# A helical minibinder against a GNAT acetyltransferase

Our starting design is a 77-residue minibinder that lays two helices against a GNAT family acetyltransferase from Bacillales. Every structure we discuss, and every effect on binding, comes from computation rather than experiment.

Here is the target: MKLVKKVSSLSTLTIKELQSETEILQAFPVMKQLRGHLDEQEYLKLTAEAREKDQYRMYALYDQEELVAVTGFKPMITLYYGRFVWICDLVTDETKRSAGYGEALLTFIHEWARDNDYASIALSSGLQRHDAHRFYENKMDYDRVSYVFKKNLF

And here is the starting binder: NLEIAILKAQVRALDEIQKALARMRASIEEKMEENGGKNAEKYEMQLDMIKGIRAFIKMIIKMIMKRIRYLKRQLKQ

Predicted complex (target, then binder):
């Protein structure tokens, strides 16, 4: 008789919007893994400004009581895409070795967008993030549609 | 509302099928690259079939989402 361990069937995944400064700060150790250039003060300042000016929303995924992933997204309107959701940040804590956290959080965003009458979702991923590109394209049904061109002005 | 919940579950199931089709497309594209263009007509036919099925499912999802929005409007007020 072998022992069968089913962590995902015994776990309760919880997704919660982070709204207070204390809550947003608790997500910083995970967010910093992708946004390593930010310190705590700049992270809080930019998040607060994005929330106020752009309707940026931050959600965290918990596996039981452990914060394992975080996302930030905002509504956008352009003449090309209409009303859609832009995913600004999506980070899974690398120290949490459970498959599917990114998919779970992304699936939540898809449902959120549909519930709020947004027709599509878009994001960009750095040119060298090949694992992320395969995840979006080959697992999550995203298409590559354009390049992002950036010019530094300072 | 039970009808909205059932419709949302149907959309989730269709999304899972779309993700499975994305994986199938990726597998076929990898085989095309490995074969250096050999059997290109066969692989292109398979990719066209997947594209058609994905488009059909997308249409069904749009129809279901229209129903959900209609039902939500009927509950508002």
């Amino acid at each position: 008789m072998k022992l069968v361990k089913k962590v995902s069937s015994l776990s309760t995944l919880t997704i919660k919007e982070l709204q207070s400064e204390t809550e947003i700060l608790q997500a910083f150790p995970v967010m910093k893994q992708l946004r390593g250039h930010l310190d705590e003060q700049e992270y809080l300042k930019l998040t607060a400004e994005a929330r106020e000016k752009d309707q940026y929303r931050m959600y965290a995924l918990y596996d039981q009581e452990e914060l394992v992933a975080v996302t930030g997204f905002k509504p956008m309107i352009t003449l090309y895409y209409g009303r859609f959701v832009w995913i600004c940040d999506l980070v899974t804590d690398e120290t949490k070795r459970s498959a599917g956290y990114g998919e779970a959080l992304l699936t939540f965003i898809h449902e959120w967008a549909r519930d709020n009458d947004y027709a599509s979702i878009a994001l960009s991923s750095g040119l060298q993030r090949h694992d992320a590109h395969r995840f979006y394209e080959n697992k999550m049904d995203y298409d590559r549609v354009s390049y992002v061109f950036k010019k530094n002005l300072f | 509302n039970l009808e909205i919940a059932i419709l949302k579950a149907q959309v989730r199931a269709l999304d899972e099928i779309q993700k499975a089709l994305a994986r199938m497309r990726a597998s076929i594209e990898e085989k095309m690259e490995e074969n250096g263009g050999k059997n290109a007509e066969k692989y292109e036919m398979q990719l066209d079939m997947i594209k058609g099925i994905r488009a059909f499912i997308k249409m069904i999802i749009k129809m279901i989402m229209k129903r959900i929005r209609y039902l939500k409007r009927q509950l508002k007020q």

The binder's first helix runs along a largely acidic surface. Its K8, R12 and K19 form salt bridges with the target's D115, E111 and E103, and farther along, A22, R23, R25 and A26 meet the target's stretch from E137 to D141. From the second helix, R54 and K72 pair with target D141 and D115. Amid these acids stands the target's R114, which pairs with binder D15 and rests against V11 and M65.

Every mutation is in the binder, and each step is compared with the current lead, the best design so far.

## Around the target's R114 and D115

We begin with D15E and K19R, and predicted affinity decreases sharply. In the lead, D15 pairs with target R114, while K19 pairs with target E103 and lies against K139 and M140. The variant cannot be placed reliably. Both charges survive, so side-chain length or shape probably matters at one position or both.

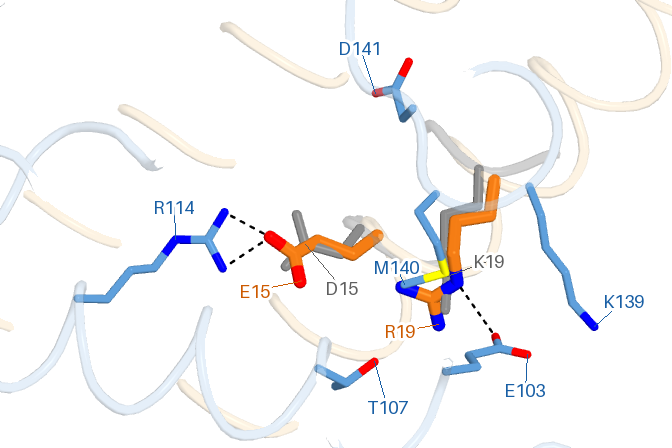
K19R and D15E, with old side chains in gray, new ones in orange, and target residues including E103, R114 and M140 in blue. Throughout, dashed lines are the polar contacts of just the one model drawn; the discussion ignores those that don't recur across predictions.

Next, V11D, A22H, M65Q and R69N together come out far behind in the prediction. The original V11 and M65 lean on target R114, A22 sits against D141, and R69 grazes D117. No dependable pose emerges, plausibly because polar groups replace nonpolar packing surfaces.

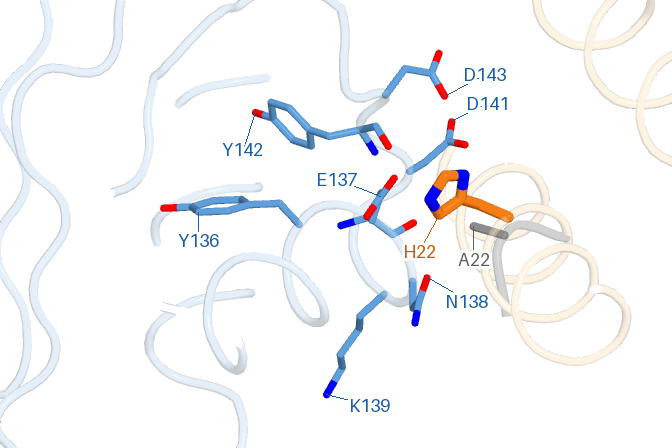
A22H laid onto the earlier design's pose, near target N138, D141 and Y142.

K8M with K72R is predicted to destabilize the complex. Both lysines pair with target D115. Methionine gives up the charge and arginine reshapes it, but with the variant's position uncertain, we cannot say which matters.

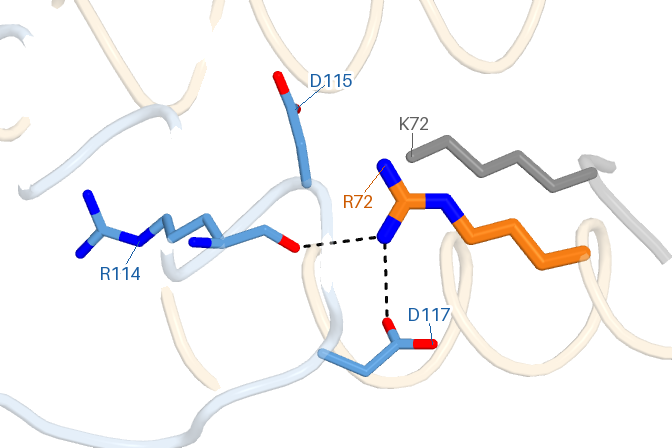
K72R beside target R114, D115 and D117.

With I53M and F56M, predicted affinity is essentially unchanged, and we keep the starting design. Neither second-helix position holds a steady contact with the target before or after, and both stay hydrophobic.

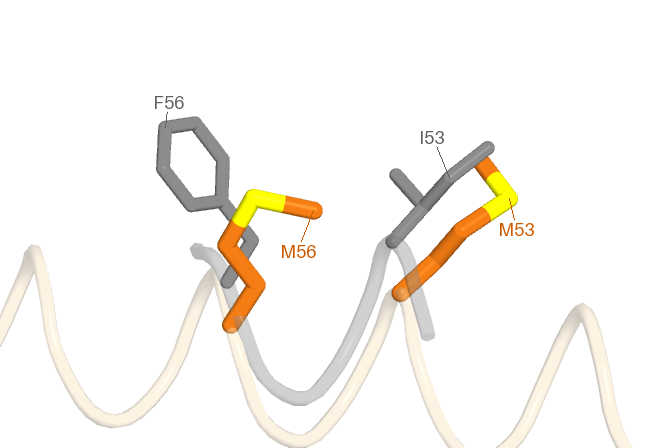
I53M and F56M, with no target residue close enough to draw.

Now we take V11Y with D15E, and predicted affinity falls steeply. Both original residues engage target R114, and the variant has no reliable placement. A bulky ring and a longer acid may fit poorly around that arginine. D15E recurs from the first step, though again with a partner.

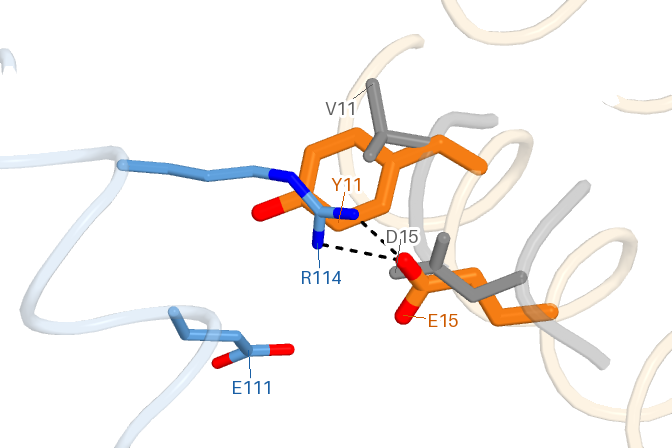
V11Y and D15E near target E111 and R114.

## Along the helices and toward the target's E103

K19W and M65W are predicted to destabilize the complex greatly. Tryptophan cannot reproduce K19's salt bridge to target E103, and it is bulkier and stiffer than the methionine lying on target R114. Lost charge and crowding are both plausible, although the new contacts are unresolved.

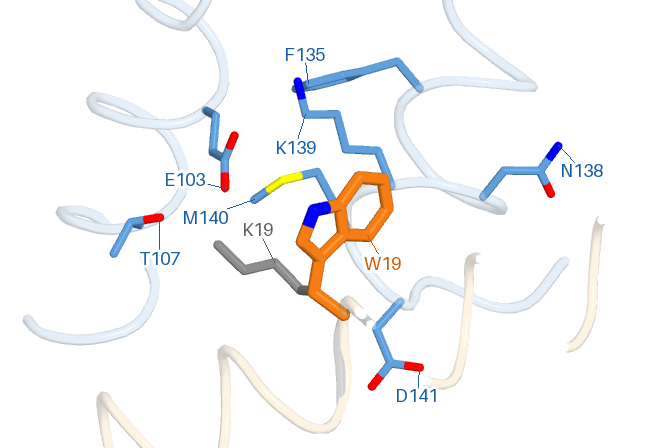
K19W laid onto the earlier design's pose, near target E103, K139 and M140.

The step combining I60M and Q74L comes out about level in the prediction and is not kept. These second-helix positions make no lasting contact with the target in either version.

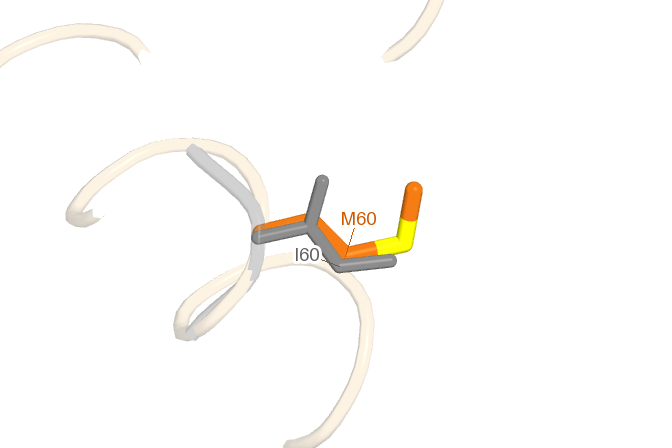
I60M, with no target residue within drawing range.

With K19H and K72R, predicted affinity decreases. The lysines reach target E103 and D115, whereas the variant's pose is uncertain. Histidine is shorter than lysine and mostly neutral, so it is probably a poorer partner for E103.

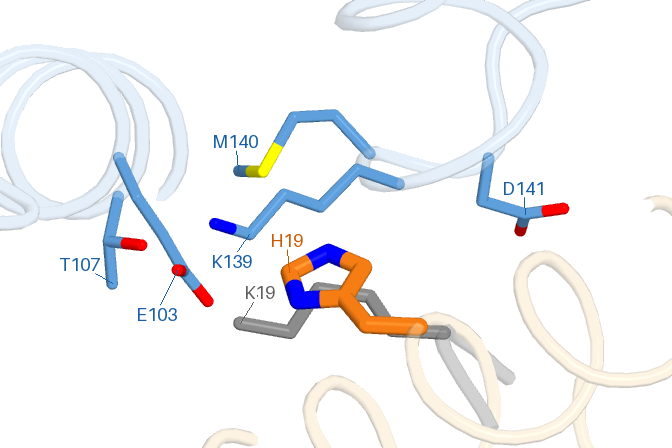
K19H near target E103, T107 and M140.

L2E and K66S leave predicted affinity about where it is, so the lead stays. The binder becomes more negative, but at positions that do not steadily touch the target before or after.

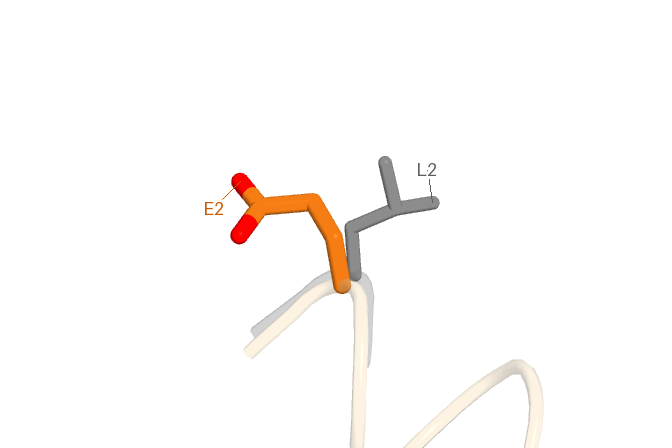
L2E, with no target residue near enough to show.

V11F and R69Y put the design far behind in the prediction. The valine rests on target R114 and the arginine only brushes D117, while the variant cannot be positioned with confidence. As with tyrosine earlier, position 11 may lack room for a ring.

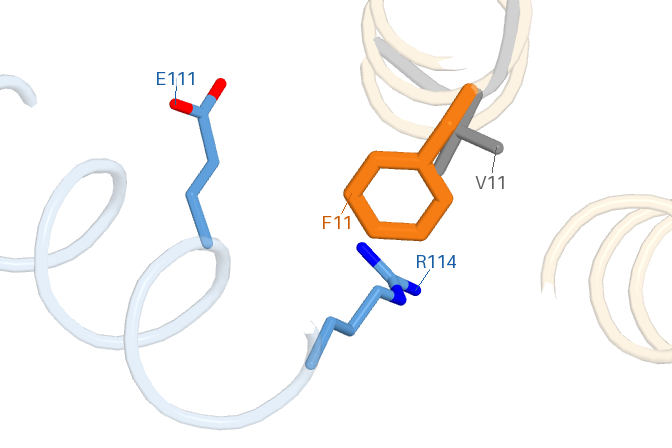
V11F laid onto the earlier design's pose, beside target E111 and R114.

## The target's N138 and its surroundings

For R23D with R69A, the predicted loss of affinity is large. Binder R23 hydrogen-bonds to target N138, backbone to backbone, and R69 lies at the edge of D117. Aspartate could in principle keep that bond, yet no trustworthy pose appears. Removing positive charges and adding an acid near an acidic surface may be the trouble.

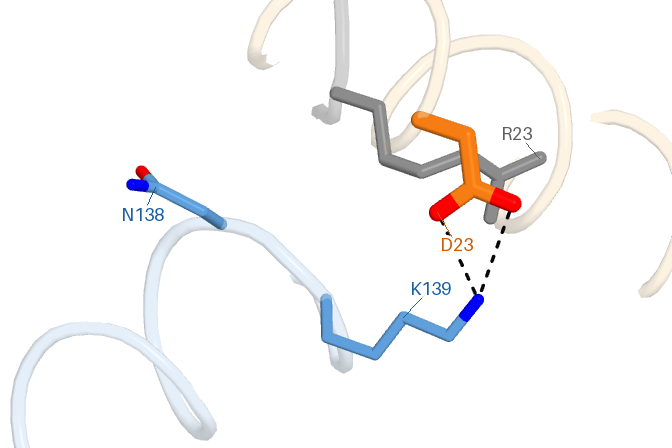
R23D beside target N138 and K139.

Then come S27G and K51Q, and predicted affinity increases, making this the current lead. Neither position steadily contacts the target, before or after. Elsewhere, binder R54 gains a hydrogen bond to the backbone of target D141, and K19 stops resting on K139. The helices may settle differently, but the contacts offer no direct explanation.

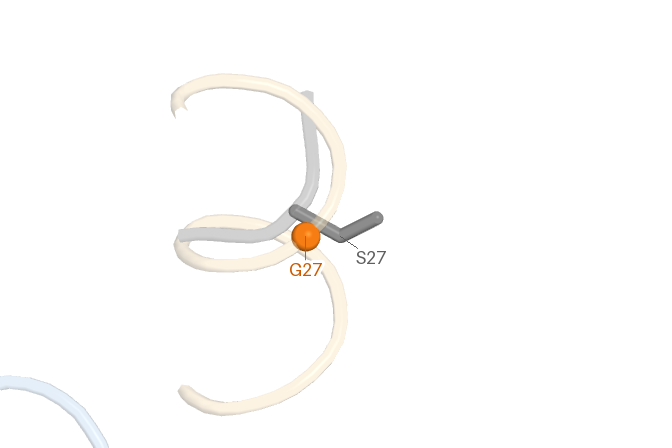
S27G, with no target residue close enough to draw.

On that new lead, K19Q and K76A are predicted to destabilize the complex severely. K19 pairs with target E103 and lies on M140, whereas K76 has no steady partner. The variant's placement is unclear, but the lost charge at position 19 is the likelier cause.

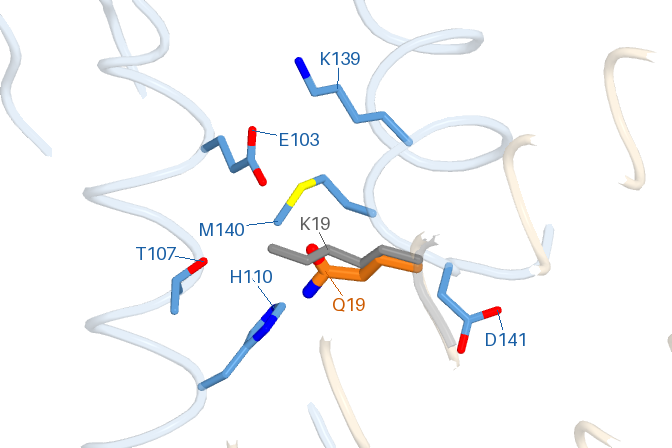
K19Q near target E103, H110 and M140.

The combination of R12K, Q18K, R23L and R25Y lands far behind in the prediction. In the lead, R12 and Q18 lie against target E111 and D141, R23 bonds to N138 through its backbone, and R25 bonds to the backbone of E137. With so much altered and no reliable pose, we cannot single out a mutation.

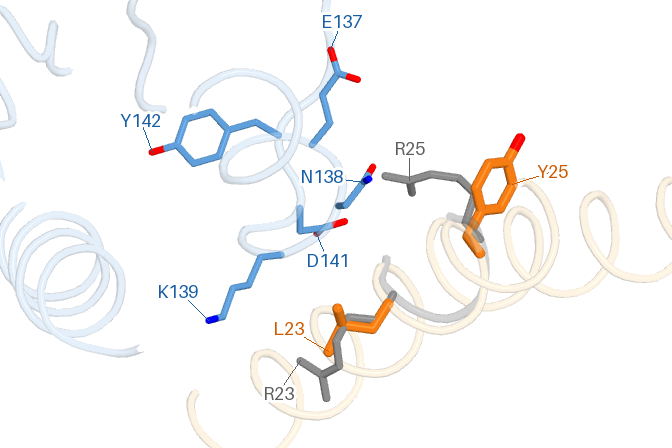
R25Y and R23L near target E137, N138 and Y142.

When R23L and R25Y come with V11W and A26I instead, predicted affinity again drops sharply. V11 and A26 are small residues lying on target R114 and N138, so larger ones may crowd the interface, and tyrosine may miss R25's bond to E137. The variant's own contacts remain uncertain.

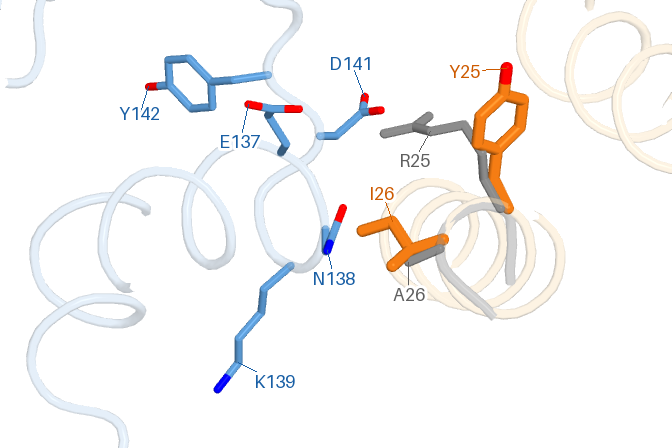
R25Y and A26I laid onto the earlier design's pose, near target E137, N138 and K139.

## The target's D141 loop and its flanks

Q18G with A40P comes out ahead in the prediction, and we carry both forward. Q18 lies against target D141, which the glycine only skims, while position 40 has no steady contact either way. Binder R54 also loses its bond to the D141 backbone, so that bond seems dispensable. Glycine and proline can both alter helix geometry, but the contacts do not explain the gain.

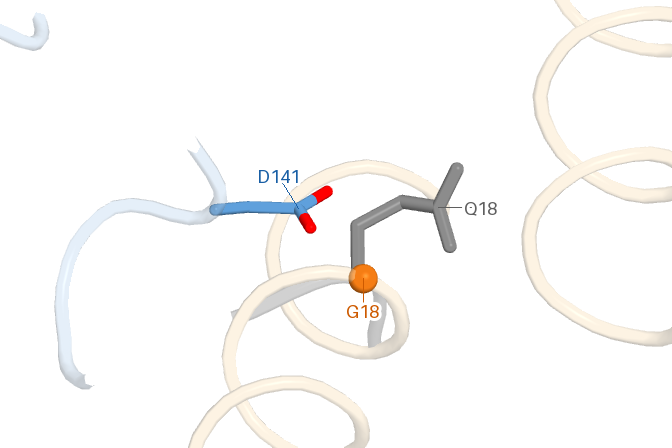
Q18G beside target D141.

V11L and M65K bring a large decrease in predicted affinity. Both original side chains rest on target R114, and the variant finds no dependable pose. Lysine would put a positive charge beside that arginine, and even leucine may fit less well than valine.

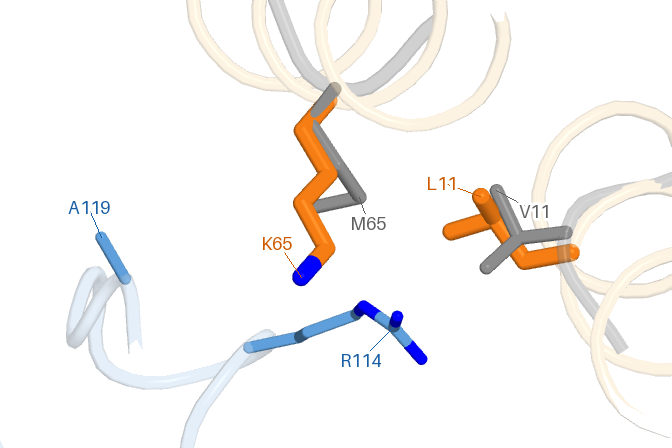
M65K and V11L laid onto the earlier design's pose, near target R114 and A119.

Together, R23Y, E29R, A55Q and M63Q are predicted to stabilize the complex, and all join the current lead. Y23 keeps the backbone bond to target N138, and R29 forms a salt bridge with E137 where the glutamate had no steady partner. Positions 55 and 63 remain without lasting contacts. Meanwhile, binder R25 gains a bond to the backbone of target Y142, and A22 loses contact with N138. The charge reversal is an attractive explanation, but no variant isolates it.

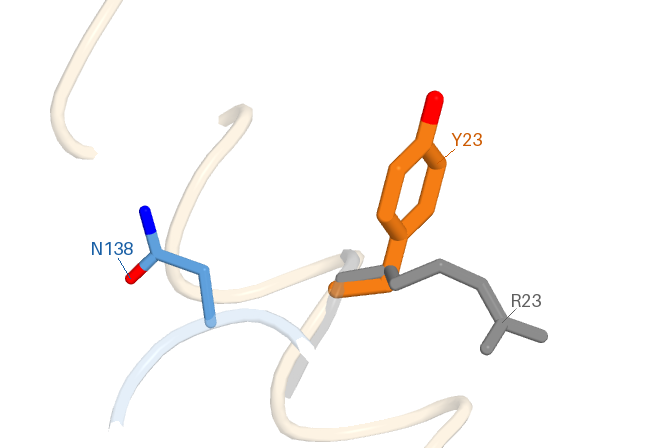
R23Y beside target N138.

With R54N and I61Y, the design falls far behind in the prediction. R54 bridges target D141 and D143, and I61 just grazes R114. The variant cannot be placed reliably. A short, neutral asparagine cannot make those salt bridges, and tyrosine may add crowding.

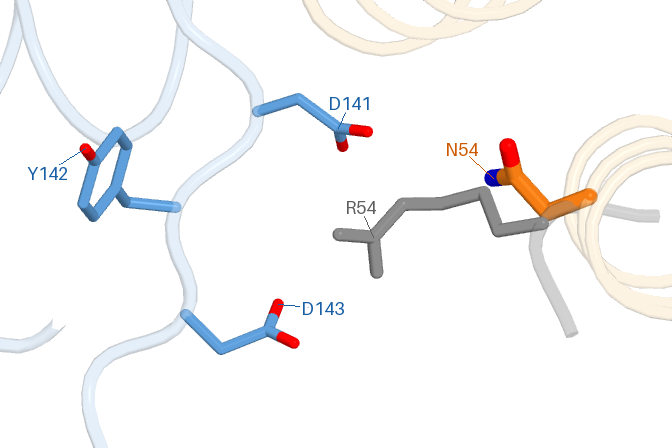
R54N near target D141, Y142 and D143.

## The whole interface

The best design carries S27G, K51Q, Q18G, A40P, R23Y, E29R, A55Q and M63Q, and it comes out far ahead of the start in the prediction, with a confidently modelled interface.

Its sequence is: NLEIAILKAQVRALDEIGKALAYMRAGIREKMEENGGKNPEKYEMQLDMIQGIRQFIKMIIKQIMKRIRYLKRQLKQ

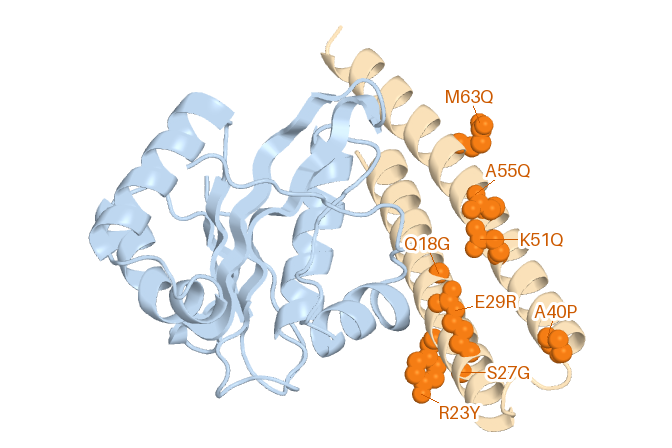
The final complex, with the target in pale blue, the binder in pale orange, and side chains that differ from the start as orange spheres.

So what does this target want? The predictions favor long, positive side chains facing its acids: binder K8 at D115, K19 at E103, R29 at E137, R54 at D141 and D143, and R25 and K58 at D143. R25 also hydrogen-bonds to the target backbone at E137 and Y142. Around the target's R114, they favor the short acid D15, compact V11 and flexible, nonpolar M65. Small alanines at binder positions 22 and 26 lie against D141 and N138, while position 23 bonds through its backbone and accommodates arginine or tyrosine.

Because the mutations come in groups, each single-position preference is an inference. Still, the predictions argue against bulk or charge at binder position 11, a longer acid at 15, an acid at 23, and replacing K19, R25, R54 or M65. They favor keeping that core and varying the positions around it.